# A minibinder at the surface of toxin CcdB

The starting design is a 91-residue, four-helix minibinder that lays its second helix across the toxin CcdB. The structures and binding effects described here are all computed, and none was measured.

Target sequence: MARFDVHRLKGAPDLLVVNVQAEFLDHLGSRVVVPLAPLGSVRQEVFSTLKPEIEVGGEPYILSTPDLGAALLSEFGEYVANVEARYRDDITRALDVLLTGF

Starting binder: NEISEEALYELGEEKLDQPIPWRSFGIGVAQLQLAAVESGELPVSEELRERLRRVHREHVRAVEADDIEAARRAWRELFELRREILAEAAQ

The two are predicted to dock like this:
């Protein structure tokens, strides 16, 4: 399991999450995850630095950064994709906004 | 698209009333902050780094024990520590 991997969660199989855990914290039994909300489920004003658009498997999602959590390794289900190549900077920026407010 | 300090604090308080994984919001914030401090992105003293590690462990322990009051105290402590870390890193 690598940073910026998109997975489903076993307890919520319709939910996609992005693993945003820093690699030097991989010794922890949990990973910081951010859910991906389907585009049609959010209002236009949520397209922002805090909530960027992320395409996975040809489908558009919103990174729902305020809904982040920490999932146990045992809770991770199906691997779907890795989004680092396209979205690393957008995701990192969203996390910085959450962490610092900027 | 910006989030105020007050909004972040209230968000963490609200998440403690949610089931897992949402109750783990504060743990997630702590782990993001650990990553920033350990990478040098937020340069701070070893004292603040050790306090962050301690608060993170306390938060994890509280959530695992389903001890909401302990988790709420850990969130408040993490939030105050965030303010100190940002202030020190800005010097």
């Amino acid at each position: 399991m690598a940073r910026f991997d998109v997975h489903r969660l076993k307890g919520a199989p319709d939910l996609l999450v992005v693993n945003v855990q820093a690699e030097f914290l991989d010794h922890l039994g949990s990973r910081v995850v951010v859910p991906l909300a389907p585009l049609g489920s959010v209002r236009q004003e949520v397209f922002s630095t805090l909530k960027p658009e992320i395409e996975v498997g040809g489908e558009p999602y919103i990174l729902s950064t305020p809904d982040l959590g920490a999932a146990l390794l045992s809770e991770f289900g199906e691997y779907v994709a890795n989004v680092e190549a396209r979205y690393r900077d957008d995701i990192t920026r969203a996390l910085d906004v959450l962490l610092t407010g900027f | 698209n910006e989030i105020s300090e007050e909004a972040l604090y209230e968000l963490g308080e609200e998440k403690l009333d949610q089931p897992i994984p949402w109750r783990s919001f504060g743990i997630g914030v702590a782990q993001l902050q650990l990553a920033a401090v350990e990478s040098g992105e937020l340069p701070v003293s070893e004292e603040l780094r050790e306090r962050l590690r301690r608060v993170h462990r306390e938060h994890v322990r509280a959530v695992e024990a389903d001890d909401i009051e302990a988790a709420r105290r850990a969130w408040r402590e993490l939030f105050e520590l965030r303010r100190e870390i940002l202030a020190e890193a800005a010097q």

Residues belong to the binder unless marked as the target's. Along helix 2, W22 rests against target L15, P35 and D67, F25 against target L68 and L98, and L32 against target V32, L68 and L95. Between these nonpolar contacts, Q31 hydrogen-bonds to target Q21 and S30. Helix 1 adds a salt bridge from K15 to target D67, while helix 4 reaches target L99 and T100.

## Around target P66 to A70 and the C-terminal helix

If the binder carries F25D, it is predicted to bind far less strongly than the parent sequence, meaning the best design so far, here the start. The phenylalanine ring lies against target L68 and L98, and with aspartate the binder cannot be placed reliably. A short, charged side chain probably pays to shed its water beside these leucines and gets little packing in return.

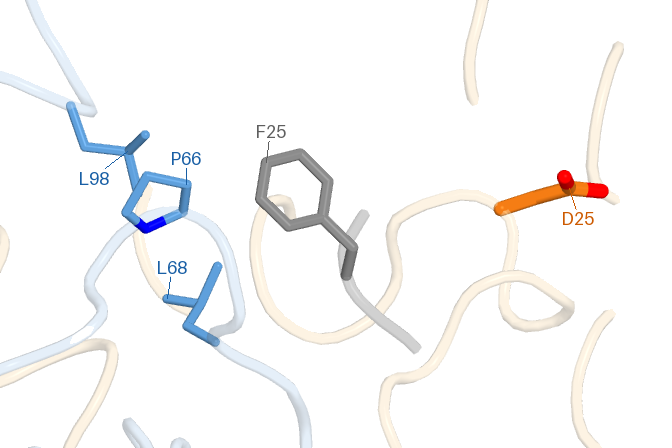
F25D is laid onto the parent's pose near target P66, L68 and L98, with the old side chain gray, the new one orange and target residues blue. Throughout, dashed lines are the polar contacts of just the one model drawn; the text goes by what most predictions agree on, which may be fewer bonds.

After E13K+R83A, the binder is expected to hold the target much more loosely than the parent does. Neither E13 in helix 1 nor R83 in helix 4 makes a steady target contact, yet the mutant has no dependable binding position. The contacts do not explain this result.

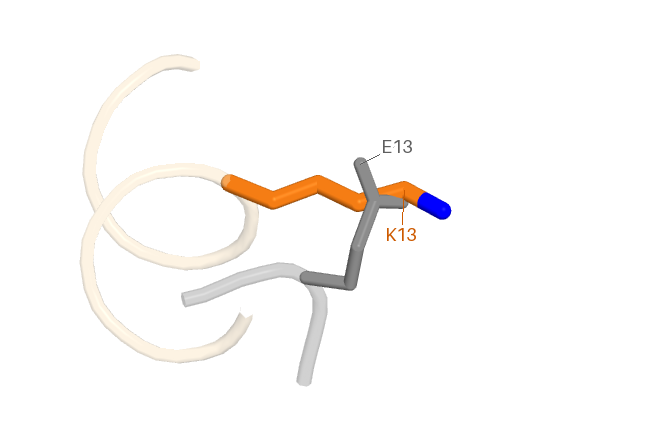
The E13K substitution is shown, with no target residue near enough to draw.

F25P sharply reduces predicted binding. The ring that meets target L68 and L98 is gone, and no convincing complex emerges. Proline also lacks the amide hydrogen used in helical hydrogen bonding, so it may disturb helix 2 as well.

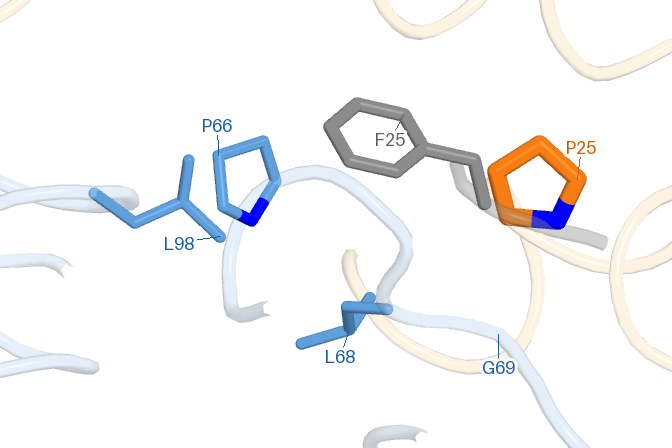
F25P is shown beside target P66, L68, G69 and L98.

With S24I included, the binder is predicted to fall far short of the parent. The small serine sits against target A70, whereas the mutant's placement is uncertain. There may be too little room for isoleucine, which branches right next to the backbone.

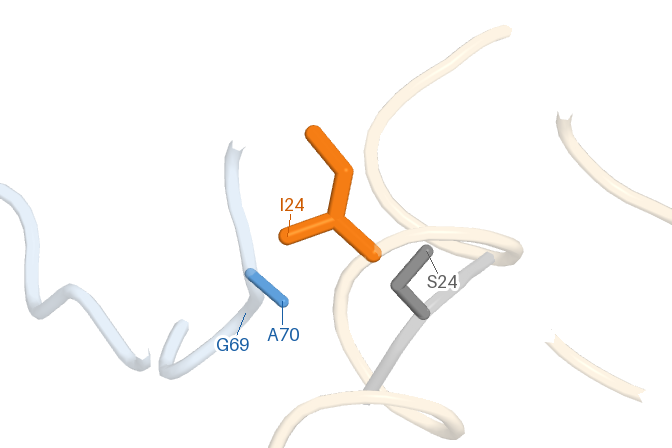
S24I is shown with target G69 and A70.

For this binder, I3K+L11V greatly hinders modelled binding. In the parent, I3 lies on target V97 and L98, and L11 on target P66; the mutant has no trustworthy arrangement to compare. A charge on a nonpolar patch and a shorter reach toward the proline could each be costly, but their effects cannot be separated.

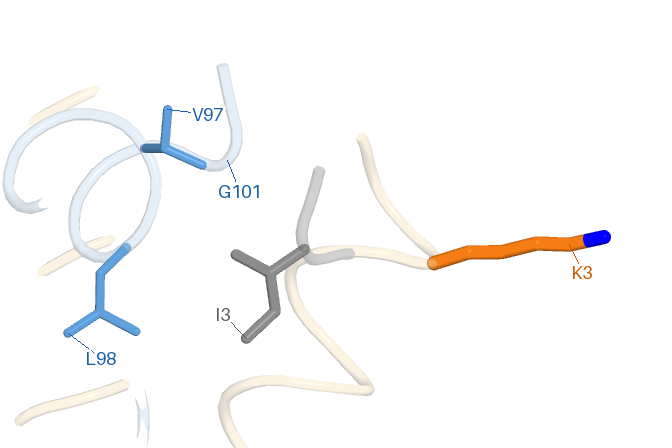
I3K is laid onto the parent's pose beside target V97, L98 and G101.

If the substitution is S24L, the binder is predicted to bind less strongly, though the drop is smaller than with isoleucine. Again the serine against target A70 is replaced and the complex is poorly defined. Both results suggest a tight space, perhaps less hostile to a side chain that branches farther out. The start remains the parent.

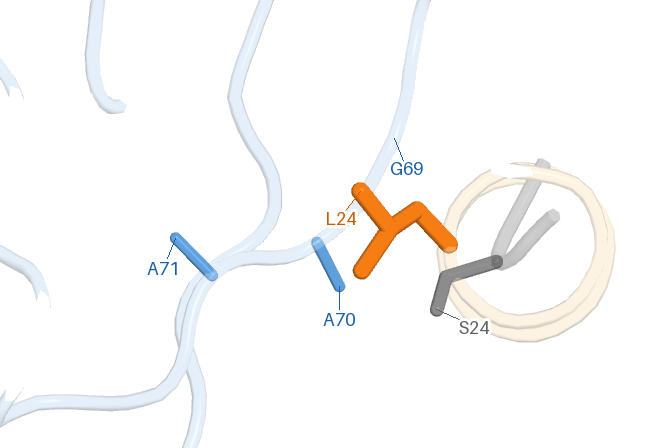
S24L is shown with target G69, A70 and A71.

## Along helix 2 and its flanking contacts

After A35G, the binder is predicted to hold the target more tightly than the parent does. Alanine grazes target A22, F24 and L25, glycine grazes only target A22 and L25, and V29 now settles against target L99. Glycine usually costs helix stability, but losing the methyl may let this helix seat better. A35G is carried forward.

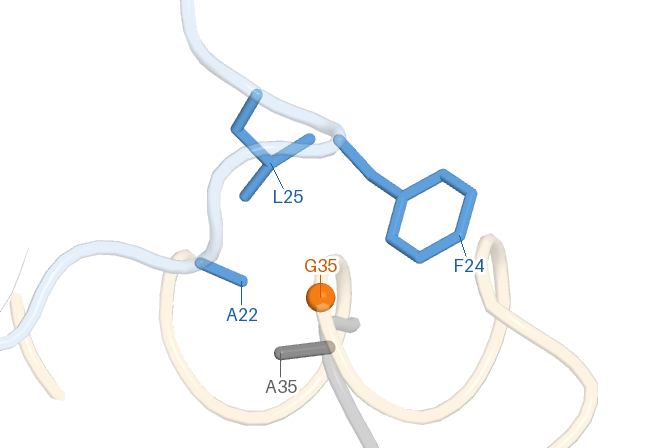
A35G is shown facing target A22, F24 and L25.

Relative to this new parent, K15R+S24F greatly reduces computed binding. K15 pairs with target D67 and hydrogen-bonds to the backbone of target P66, while S24 brushes target G69 and A70. The mutant cannot be positioned with confidence. Crowding by phenylalanine would fit the other substitutions at 24, although arginine could also upset the lysine's polar contacts.

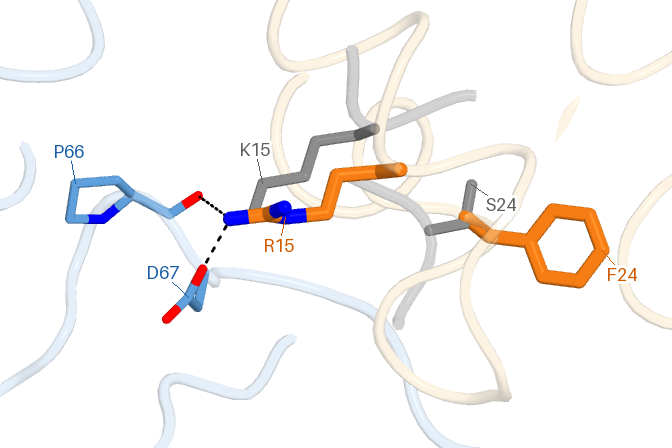
The K15R+S24F mutant is shown near target P66 and D67.

With I20R included, the binder is expected to outbind the parent by a wide margin. Isoleucine, in the loop before helix 2, has no consistent partner, but arginine lies along target L72 and forms a salt bridge with target E75. Its neighbor P21 gains packing against target L9 and A71 and a backbone-to-backbone hydrogen bond with target A70, although V29 leaves target L99. The long, positively charged side chain seems to fasten this end of the helix. I20R joins A35G in the parent sequence.

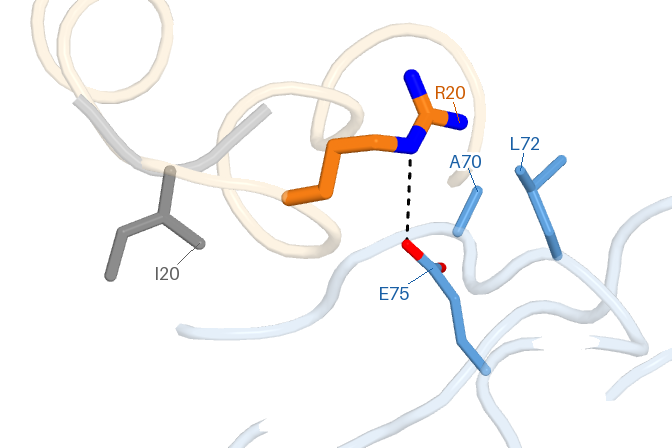
I20R is shown with target A70, L72 and E75.

For this binder, Q31S severely hinders predicted binding. Glutamine hydrogen-bonds to target Q21 and S30 and leans on target L28 and V32, whereas serine only skims target Q21, L25 and V32. It is polar but apparently too short to make those bonds. Farther away, R20 and W22 lose some packing, and E41 comes close to the like-charged target D96.

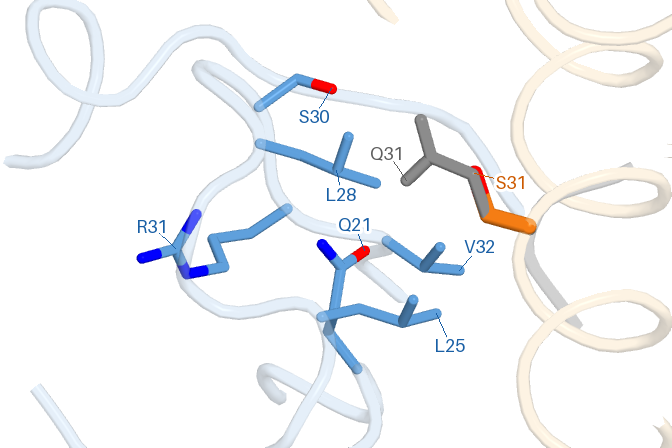
Q31S is shown among target Q21, L25, L28, S30, R31 and V32.

If F25D is made in the current parent, the binder is again predicted to bind far less strongly. The ring here rests on target L68, and without it no reliable complex appears. The contacts gained around R20 evidently cannot offset an aspartate at this nonpolar site.

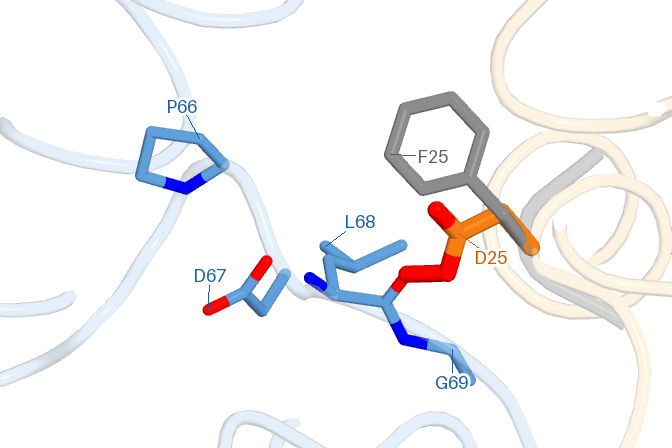
F25D is shown beside target P66, D67, L68 and G69.

## The central interface and its rim

After E2P+Q33L, the modelled binder holds the target more tightly than the parent does. E2 hydrogen-bonds to target S48, T49 and L50, whereas proline merely brushes target V97 and G101. At 33, a glancing glutamine contact with target L99 becomes leucine packing. That nonpolar fit may outweigh the lost bonds and a renewed approach of E41 to target D96, but neither substitution is tested alone. Both are carried forward.

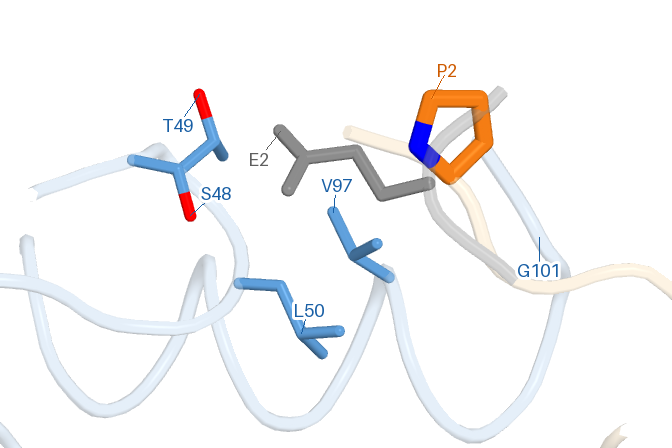
E2P is shown near target S48, T49, L50, V97 and G101.

W22Y reduces predicted binding relative to the updated parent. Tryptophan spreads across target L9, L15, V33, P35 and D67 through G69, while tyrosine keeps no steady contact. The R20 salt bridge and the P21 backbone hydrogen bond also go, though S24 gains contacts with target G69 and A70. The broad indole probably fills a surface that the smaller ring cannot.

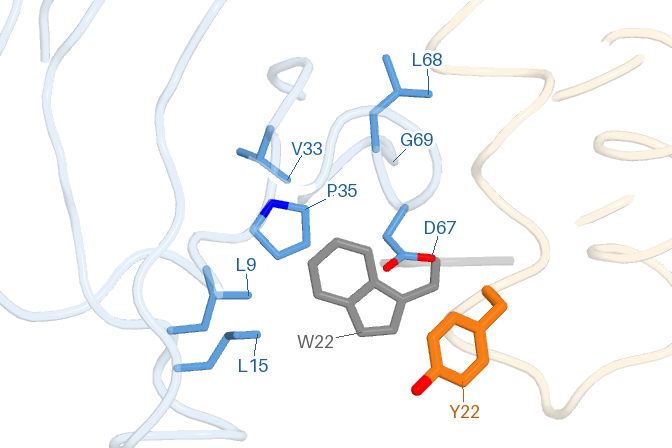
W22Y is shown among target L9, L15, V33, P35, D67, L68 and G69.

With R20V+Q31M included, the binder is expected to underperform the parent by a large margin. Valine gives up arginine's contacts with target L72 and E75, and P21 loses its hold too. Methionine lies against target R31 and V32 but lacks glutamine's hydrogen bonds to target Q21 and S30. Polar anchors disappear at both sites, so the loss cannot be assigned to either one.

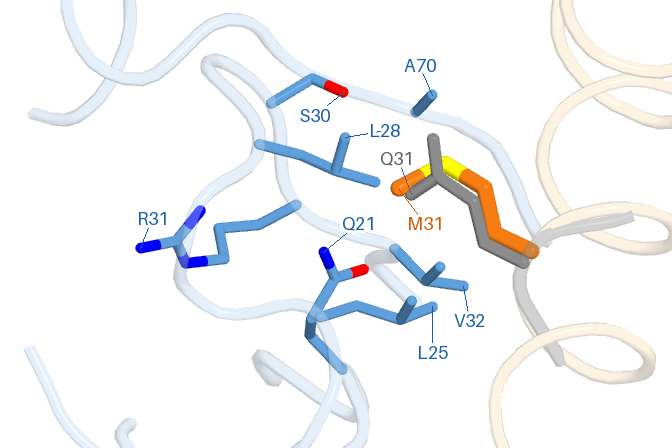
Q31M is shown with nearby target residues, including Q21, L28, S30, R31 and V32.

For this binder, V29I is predicted to be roughly neutral. Valine lightly touches target L68 and L99, and the slightly larger isoleucine reaches target L98. The added packing brings no clear advantage, so the parent keeps valine.

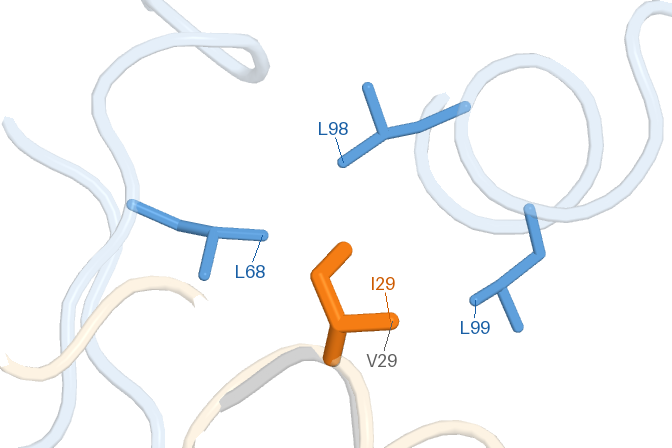
V29I is shown beside target L68, L98 and L99.

If the binder carries E38K+A90S, it is predicted to bind about as strongly as the parent. Glutamate and lysine both lie against target F24, suggesting that their methylene groups matter more than their charge. Position 90 in helix 4 has no steady contact either way. Elsewhere, P2 gains target G101 and L34 loses target L25. Neither substitution is kept.

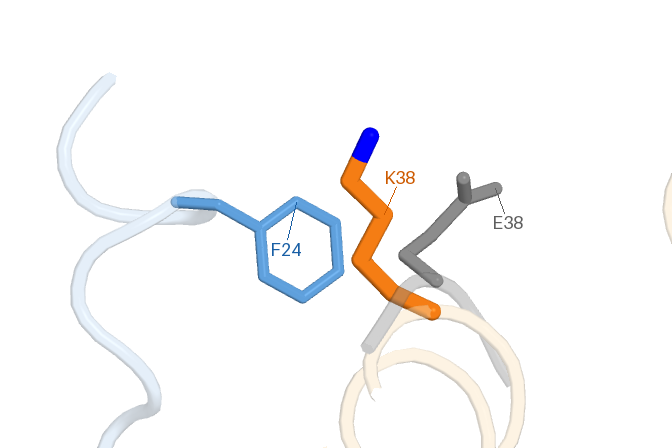
E38K is shown against target F24.

After N1T, the binder is expected to hold on about as tightly as the parent does. Asparagine rests on target S48, while threonine makes only faint contacts with target S48, T49, L50 and V97. A chain end can probably accommodate either, and the parent is unchanged.

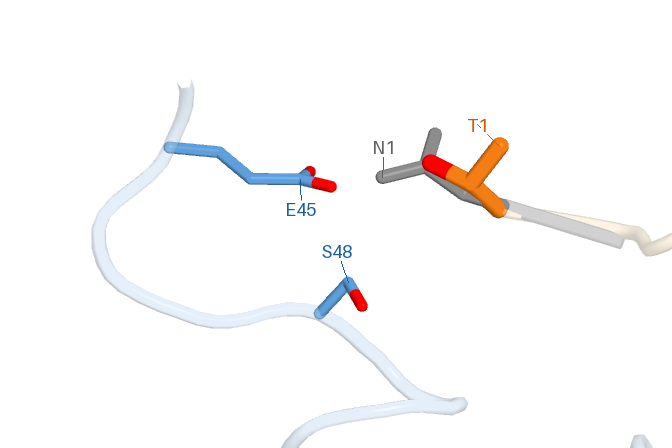
N1T is shown near target E45 and S48.

P21W reduces computed binding relative to the parent. Proline, at the start of helix 2, fits against target L9 and A71 and makes the backbone hydrogen bond to target A70. Tryptophan instead meets target V33, G69 and A71 without that bond. S24 gains a hydrogen bond to target A70, but R20 loses its salt bridge and W22 loses target L9 and V33. The new ring appears to displace its neighbors, and proline stays.

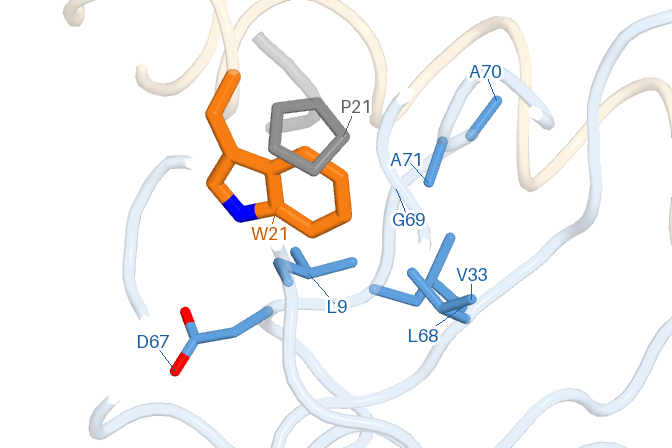
P21W is shown with target L9, V33 and D67 through A71.

## The interface as a whole

The best design carries E2P+I20R+Q33L+A35G. Its predicted binding is far better than that of the start, and its interface is modelled with confidence.

Final binder: NPISEEALYELGEEKLDQPRPWRSFGIGVAQLLLGAVESGELPVSEELRERLRRVHREHVRAVEADDIEAARRAWRELFELRREILAEAAQ

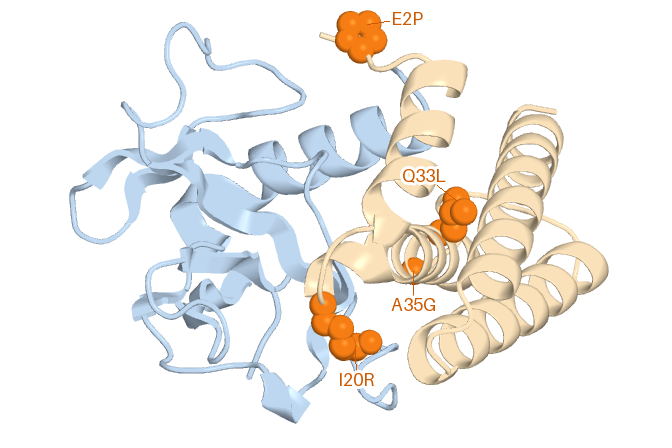
The whole final complex shows the target in pale blue and the binder in pale orange, with side chains that differ from the start as orange spheres.

The predictions favor a binder that presents helix 2 with a nonpolar center and well-placed polar anchors. The center calls for a broad tryptophan at 22 and phenylalanine at 25 against target L68. The anchors are arginine at 20, reaching target E75, and glutamine at 31, long enough to bond with target Q21 and S30. Compact residues suit the close approaches: proline at 21, serine at 24 and glycine at 35. Leucine at 33 against target L99 is favored together with proline at 2, while positions 1, 29, 38 and 90 tolerate the substitutions tried.

The same predictions argue against aspartate or proline at 25, bulk at 21 or 24, a smaller ring at 22 and a short side chain at 31. They also disfavor I3K+L11V and E13K+R83A, the latter a reminder that residues without steady target contacts are not necessarily free to change.